Engineer: What is the target?

Analyst: An SLH domain-containing protein from Cytobacillus, possibly just one domain of it. The binder is a nanobody.

Engineer: Here is the target sequence: MKKLFLNMISIISFAPFITQVTQADVTNNLRKLKDYSWFNAYLQNEIYRNLIIHNVRVRNVIGEFNEKRFNHGSYQKKMDKKLNTVLLNEEIRTNV

And the starting nanobody: QVQLQESGGGLVQAGGSLRLSCAASGNTSNIVTMGWYRQAPGKEREFVAAIFLLDSTSYADSVKGRFTISRDNAKNTVYLQMNSLKPEDTAVYYCASNLGTYWGQGTQVTVSS

Folding the sequences together gives this model.
Amino acid sequence: MKKLFLNMISIISFAPFITQVTQADVTNNLRKLKDYSWFNAYLQNEIYRNLIIHNVRVRNVIGEFNEKRFNHGSYQKKMDKKLNTVLLNEEIRTNV
Amino acid sequence: QVQLQESGGGLVQAGGSLRLSCAASGNTSNIVTMGWYRQAPGKEREFVAAIFLLDSTSYADSVKGRFTISRDNAKNTVYLQMNSLKPEDTAVYYCASNLGTYWGQGTQVTVSS
């Protein structure tokens, strides 16, 4: 309990890109998006999957998506753009 | 495995244009993104442009408005149209897929003043 609480505080304090997205928001959106073929294609690629699972900035973007609009084609293009922008930025930051 | 083959590089005067092509072959159904990177002598490889599964695009700030990435899915080919070229654009241009899971061999672009 105390060790876990301190870890949570440390993560929040040093993650300036964490907004008001919860881990439950991320988990719910991941569960629903994995059934869409365009999103599942990212999960089949090792580099993208690793970022989606572990990277806090990528996960925050996913958690911000509005699940009520997931089946709308124009929104899917918007989500794809936002997801790829953060995936690209995070891969560039980590170097080759 | 995926193989990537760049073409279209060369020598061009400043203000000129070039069009690079990158043809993908092999197991191309696994490709999610295609993109271009470049590396000038003595510099780190830098991102140039990418095109994504649903055809959204992203560009480095240094090339926005001058370069256009496009794709021909029937040919499994991605293009980089480079306009208003500057000497600073001189580099080896690399095609890459899925954020560098696969790389081409590179094609030299030289922009003379």

Where do they meet?

Analyst: On a mostly helical surface of the target. Trp38, Ala41, Tyr42, Ile47, Tyr48, Leu87, Leu88 and Ile92 offer nonpolar contact, beside polar Gln76, Lys77, Asp80, Lys81, Asn84, Glu91 and the loop residue Asn45. Numbering runs sequentially along each chain, without an antibody scheme. All structures and binding effects here are a model's presumably reasonable guesses, not measurements.

Engineer: Take valine 32 to tryptophan in CDR1, with leucine 53 to glycine and leucine 54 to aspartate in CDR2. What do they replace?

Analyst: The binder's Val32 rests against target Ala41, Tyr42 and Tyr48. Its Leu53 meets target Trp38, while its Leu54 lies against Trp38, Gln76, Lys77 and Asp80, with a backbone hydrogen bond to Asp80. The mutant is predicted to bind more weakly and has no reliable pose. Stripping both leucines from the target's tryptophan may contribute.

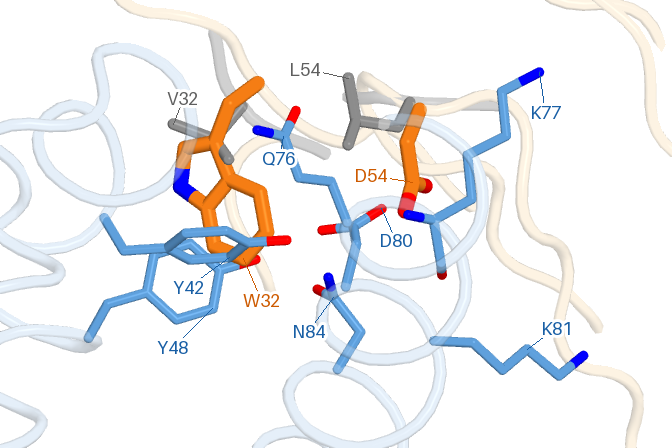
Valine 32 to tryptophan and leucine 54 to aspartate, overlaid on the earlier pose near target Tyr42, Tyr48 and Asp80, with old side chains gray, new ones orange and target residues blue. Dashes in these pictures mark polar contacts in a single prediction; the description keeps to bonds found in a majority of the models.

Engineer: What about phenylalanine 52 to histidine, leucine 53 to glycine and, in CDR3, threonine 101 to tyrosine?

Analyst: The phenylalanine contacts target Asn84, the leucine Trp38, and the threonine grazes Asn45 and Ile47. Predicted binding is reduced, and the placement is uncertain. Glycine may leave Trp38 exposed and loosen the loop, though its effect isn't isolated.

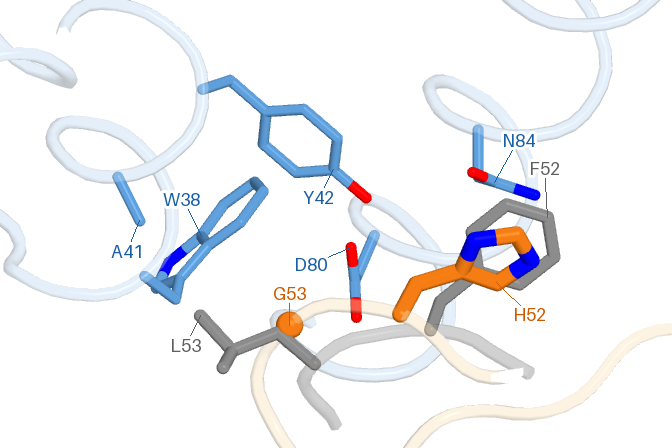
Phenylalanine 52 to histidine and leucine 53 to glycine, with target Trp38, Tyr42 and Asn84.

Engineer: And leucine 54 to arginine, serine 56 to tryptophan and threonine 57 to glutamine?

Analyst: Beside the leucine's broad contact, the serine hydrogen-bonds to target Asp80 and touches Lys81, which the threonine's backbone also bonds to. This set is computed to be unfavorable. No dependable pose emerges, but larger side chains could crowd this stretch.

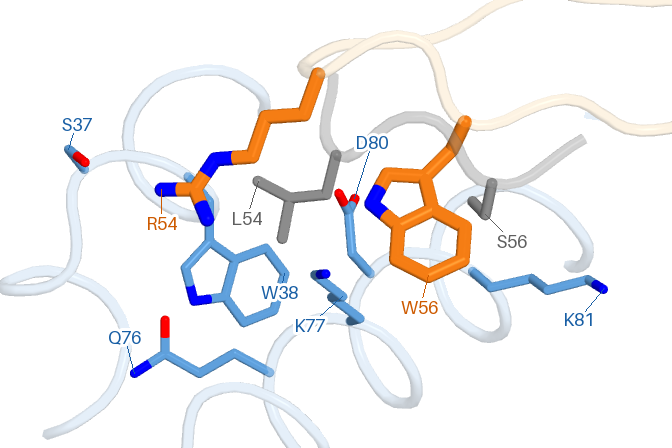
Leucine 54 to arginine and serine 56 to tryptophan, with target Trp38, Asp80 and Lys81.

Engineer: Suppose we combine valine 32 to leucine, leucine 53 to alanine and leucine 54 to alanine.

Analyst: That alters the contacts with the target's two tyrosines and Trp38. The mutant is inferior by the score, and its position is unresolved. Alanines are probably too short to cover Trp38.

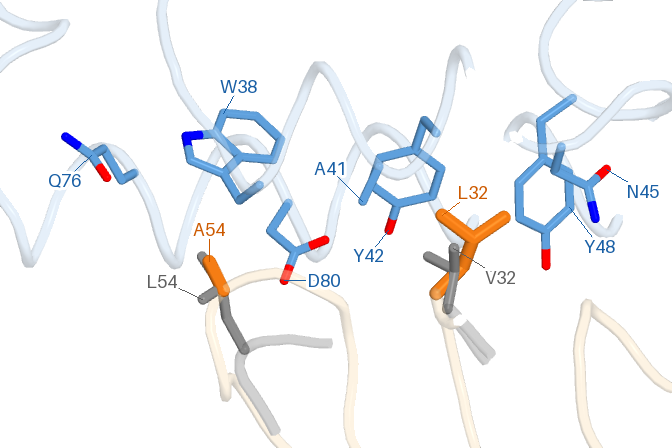
Leucine 54 to alanine and valine 32 to leucine, with target Trp38, Tyr42 and Tyr48.

Engineer: How does valine 32 to methionine fare alone, where valine meets target Ala41, Tyr42 and Tyr48?

Analyst: Predicted binding is greatly improved, and this becomes the working design. Methionine keeps those partners and reaches target Asn45. The binder's Thr33 gains contact with Tyr42, its Phe52 with Lys81, and its Leu53 backbone bonds to Tyr42, although its Leu99 loses Glu91. A flexible, unbranched side chain plausibly fits among the tyrosines and lets neighboring loops settle.

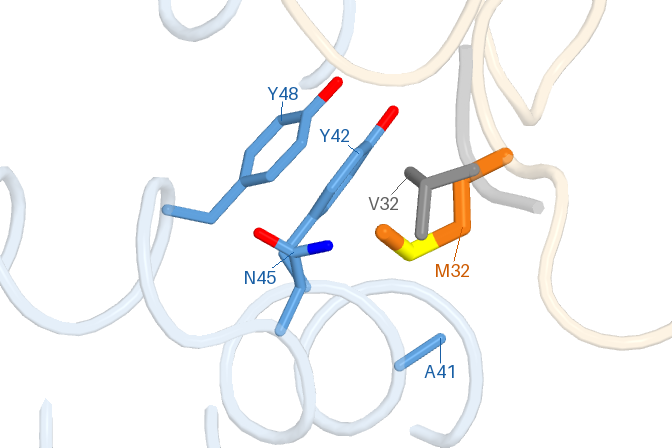
Valine 32 to methionine, with target Ala41, Tyr42, Asn45 and Tyr48.

Engineer: From there, consider methionine 32 to leucine, aspartate 55 to glycine and asparagine 98 to proline.

Analyst: The methionine has the partners just described, the aspartate brushes target Asp80, and the asparagine lies against Tyr48. Together the substitutions are predicted to be harmful. Leucine misses Asn45, glycine still brushes Asp80, and proline leaves Tyr48 for a faint contact with Leu88. Poorer packing around Tyr48 could be responsible.

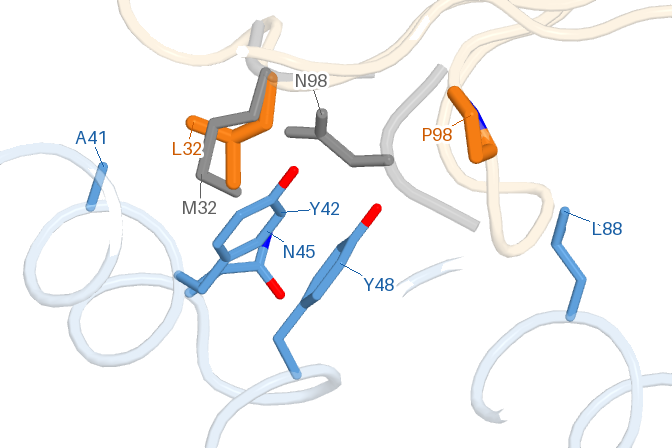
Methionine 32 to leucine and asparagine 98 to proline, with target Asn45, Tyr48 and Leu88.

Engineer: What happens with only phenylalanine 52 to glutamate? The ring now touches target Lys81, Asn84 and Leu88.

Analyst: Expect a much weaker binder, which the model cannot place reliably. Glutamate might seem a partner for Lys81, but it removes the ring and brings negative charge near target Asp80. The position seems to need broad, uncharged contact.

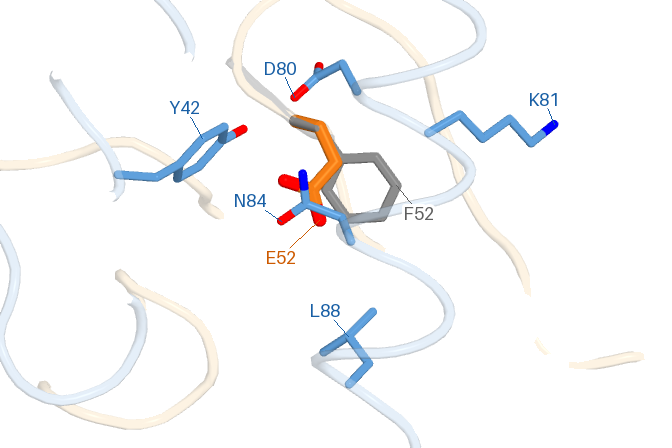
Phenylalanine 52 to glutamate, overlaid on the earlier pose near target Asp80, Lys81, Asn84 and Leu88.

Engineer: And threonine 33 to asparagine, leucine 54 to histidine and leucine 99 to isoleucine?

Analyst: The threonine touches target Tyr42 and hydrogen-bonds to Tyr48. The binder's Leu54 still sits by Trp38, and its Leu99 nestles among target Ile47, Tyr48, Leu87 and Leu88. The combination is computed to be highly unfavorable. With three contact points altered and no trustworthy pose, the cause stays open.

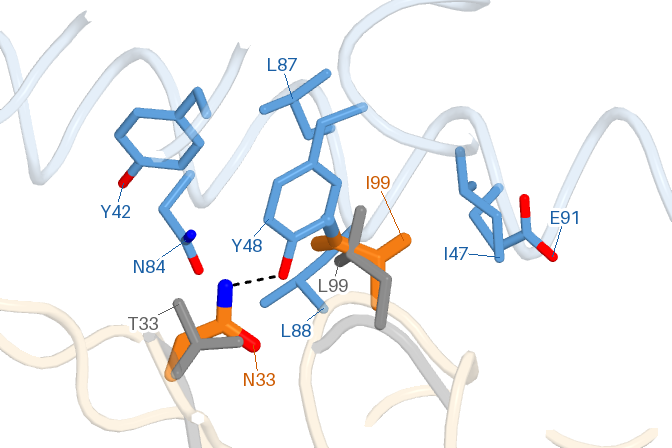
Leucine 99 to isoleucine and threonine 33 to asparagine, with target Tyr48, Leu87 and Leu88.

Engineer: How about leucine 53 to phenylalanine, leucine 54 to glutamate and serine 56 to tyrosine?

Analyst: Both leucines touch target Trp38 and bond through their backbones to Asp80, the first also engaging Tyr42. The serine meets Lys81. Predicted binding is sharply reduced, with no settled pose. Glutamate could repel Asp80, or the added rings may not fit.

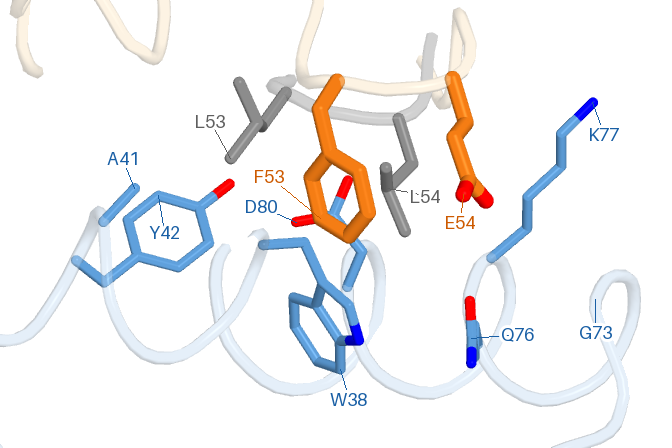
Leucine 53 to phenylalanine and leucine 54 to glutamate, overlaid on the earlier pose near target Trp38, Tyr42 and Asp80.

Engineer: Take phenylalanine 52 to tyrosine, aspartate 55 to glycine and glycine 100 to leucine.

Analyst: The phenylalanine contacts target Lys81, Asn84 and Leu88, the aspartate skims Asp80, and the glycine has no steady partner. This mutant is superior by the score and becomes the working design. Tyrosine keeps Lys81 and Asn84, glycine still skims Asp80, and the new leucine reaches Leu88 and Ile92. The binder's Thr33 trades Tyr42 for Asn84 and its Leu99 regains Glu91, while its Met32 loses Asn45 and its framework Phe47 loses Leu88. Added hydrophobic contact and removal of a charge near Asp80 may both help, but the credit can't be divided.

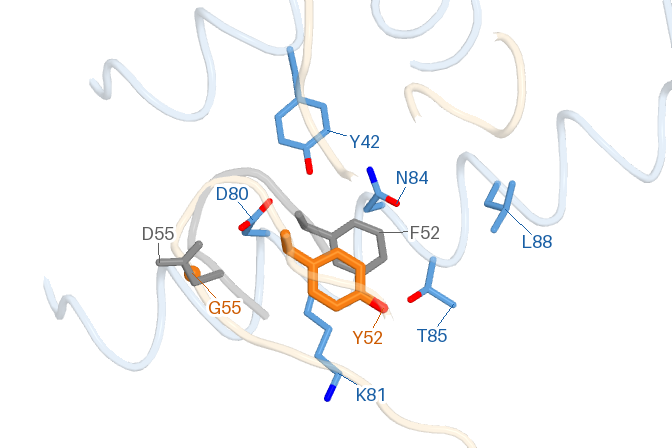
Phenylalanine 52 to tyrosine and aspartate 55 to glycine, with target Asp80, Lys81 and Asn84.

Engineer: What of isoleucine 31 to phenylalanine, serine 58 to aspartate and asparagine 98 to histidine?

Analyst: The isoleucine has no lasting contact, the serine hydrogen-bonds to target Lys81, and the asparagine now only grazes Asn45 and Tyr48. The set is predicted to be very harmful. Phenylalanine finds no partner, aspartate forms a salt bridge with Lys81, and histidine lies against Tyr48. But the pose shifts, separating the binder's Leu53 from Tyr42, its Thr57 backbone from Lys81, and its Leu100 from Leu88. The salt bridge apparently can't offset that.

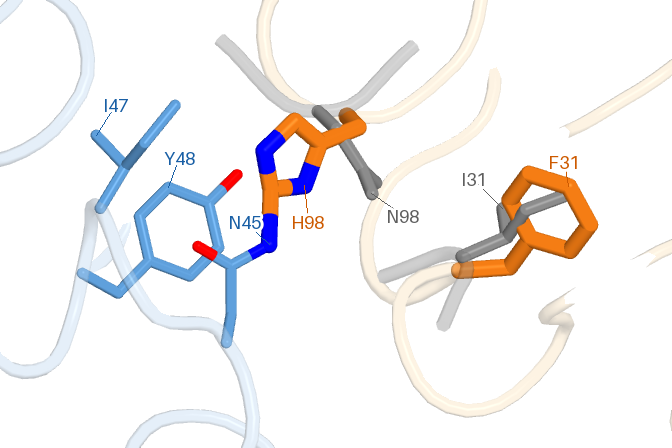
Asparagine 98 to histidine and isoleucine 31 to phenylalanine, with target Asn45, Ile47 and Tyr48.

Engineer: And asparagine 98 to histidine by itself, replacing that light contact with target Asn45 and Tyr48?

Analyst: It is expected to be a far weaker binder. Histidine hydrogen-bonds to Asn45 and rests on Tyr48, yet the binder's Leu99 loses target Leu87 and its Leu100 loses Leu88. In this setting, the ring seems to pull CDR3 off the hydrophobic patch.

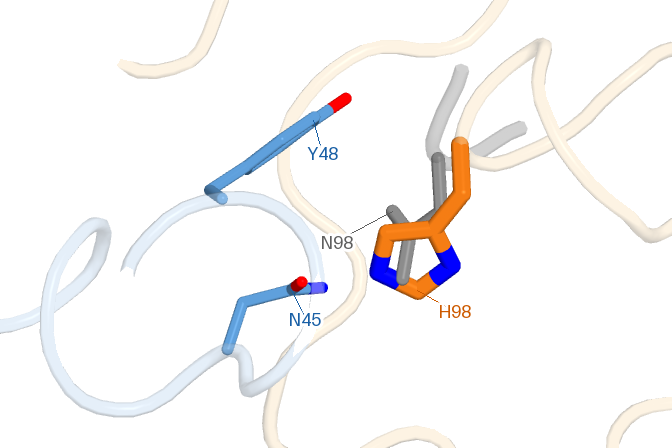
Asparagine 98 to histidine, with target Asn45 and Tyr48.

Engineer: Consider methionine 32 to leucine, glycine 55 to arginine and serine 56 to tryptophan.

Analyst: The methionine sits against target Ala41, Tyr42 and Tyr48. The glycine lightly touches Asp80, and the serine Lys77 and Lys81. The mutant is markedly inferior by the score, and its pose is doubtful. Leucine's branching or the added bulk in CDR2 might be the problem.

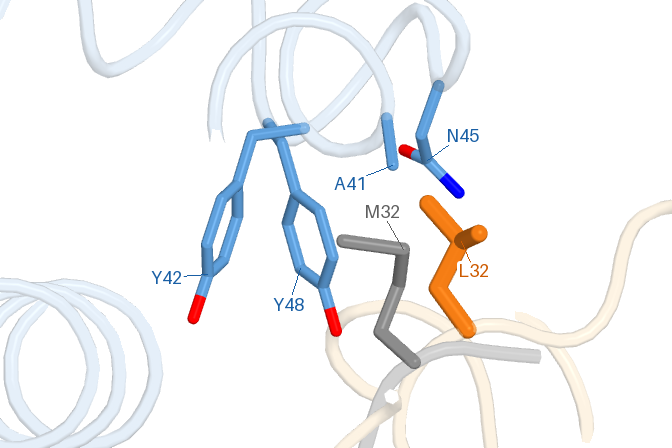
Methionine 32 to leucine, with target Ala41, Tyr42 and Tyr48.

Engineer: What about tyrosine 52 to phenylalanine, leucine 54 to aspartate and serine 58 to lysine?

Analyst: The tyrosine contacts target Lys81 and Asn84, the leucine spans Trp38 to Asp80, and the serine bonds to Lys81. Predicted binding is greatly reduced, without a reliable placement. Phenylalanine served earlier, so suspicion falls on like charges meeting: aspartate near Asp80 and lysine near Lys81.

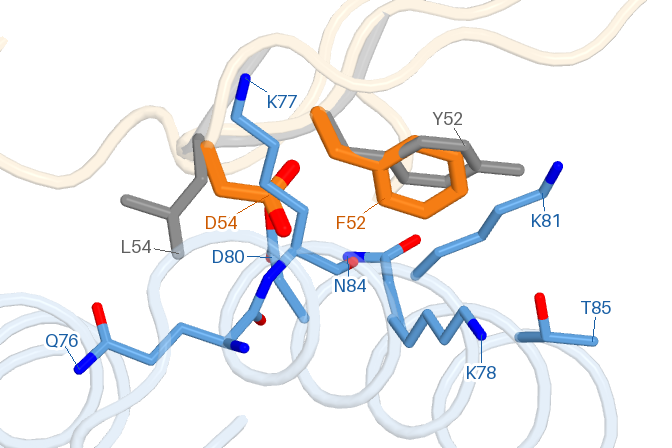
Tyrosine 52 to phenylalanine and leucine 54 to aspartate, overlaid on the earlier pose near target Asp80, Lys81 and Asn84.

Engineer: And asparagine 30 to glutamine, serine 56 to glutamine and leucine 99 to isoleucine?

Analyst: The asparagine bonds to target Asn45 through backbone and side chain, the serine skims Lys77 and Lys81, and the leucine meets Tyr48, Leu87, Leu88 and Glu91. These substitutions are computed to be strongly unfavorable, leaving the pose uncertain. Both mutants with isoleucine here fare poorly, hinting that leucine's shape matters, though neither isolates it.

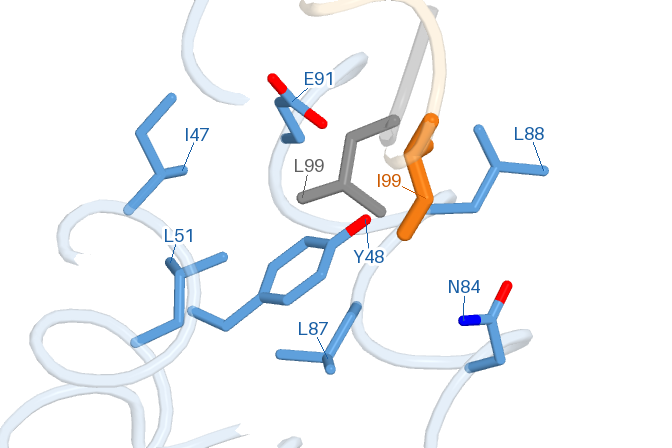
Leucine 99 to isoleucine, with target Tyr48, Leu87, Leu88 and Glu91.

Engineer: Suppose we combine asparagine 30 to proline, methionine 34 to valine and asparagine 98 to histidine.

Analyst: The binder's Asn30 bonds to target Asn45, its Met34 has no steady target contact, and its Asn98 grazes Asn45 and Tyr48. The combination is predicted to be helpful and becomes the working design. Proline contacts Ala41, valine stays off the target, and histidine again bonds to Asn45 and rests on Tyr48. This time the CDR3 leucines keep their partners, and the binder's Leu99 gains Ile47. Since histidine alone is predicted to be harmful, the CDR1 changes presumably accommodate it, perhaps by freeing Asn45 or reshaping the loop.

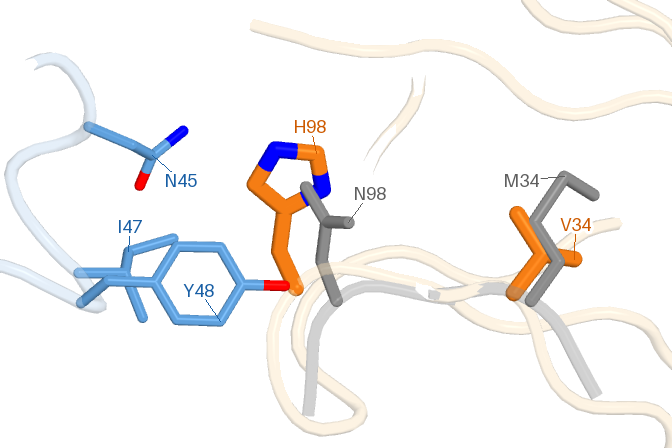
Asparagine 98 to histidine and methionine 34 to valine, with target Asn45, Ile47 and Tyr48.

Engineer: Which design is best overall?

Analyst: That last mutant, with this sequence: QVQLQESGGGLVQAGGSLRLSCAASGNTSPIMTVGWYRQAPGKEREFVAAIYLLGSTSYADSVKGRFTISRDNAKNTVYLQMNSLKPEDTAVYYCASHLLTYWGQGTQVTVSS

It carries Pro30, Met32, Val34, Tyr52, Gly55, His98 and Leu100. Its predicted binding is far stronger than at the start, and its interface is confidently modelled.

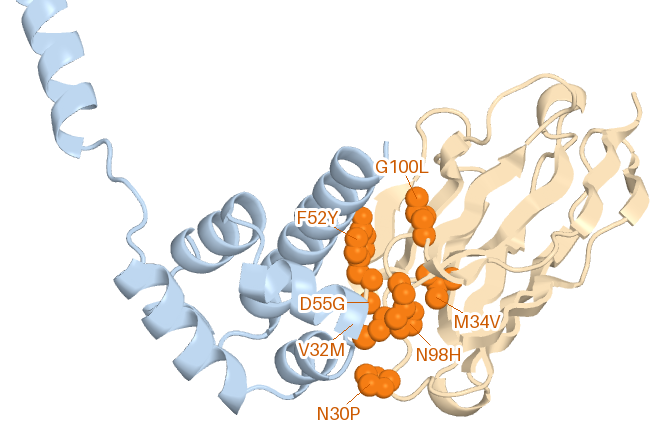
The whole final complex, with the target pale blue, the binder pale orange and side chains differing from the start as orange spheres.

Engineer: So what does this target want?

Analyst: The predictions favor flexible methionine at binder position 32 against target Tyr42 and Tyr48, and an aromatic ring at 52 against Lys81 and Asn84. They favor leucines at 53 and 54 covering Trp38, with backbone bonds to Asp80, and at 99 and 100 on the patch from Ile47 to Leu87, Leu88 and Ile92. Small polar residues at 33 and 58 supply hydrogen bonds to Asn84 and Lys81. Histidine at 98 is favored only alongside the binder's Pro30 and Val34.

They disfavor glutamate at 52. Less certainly, since those substitutions come in groups, they argue against replacing the leucines at 53, 54 or 99, adding bulk at 56, or gaining a polar bond at the expense of hydrophobic contact.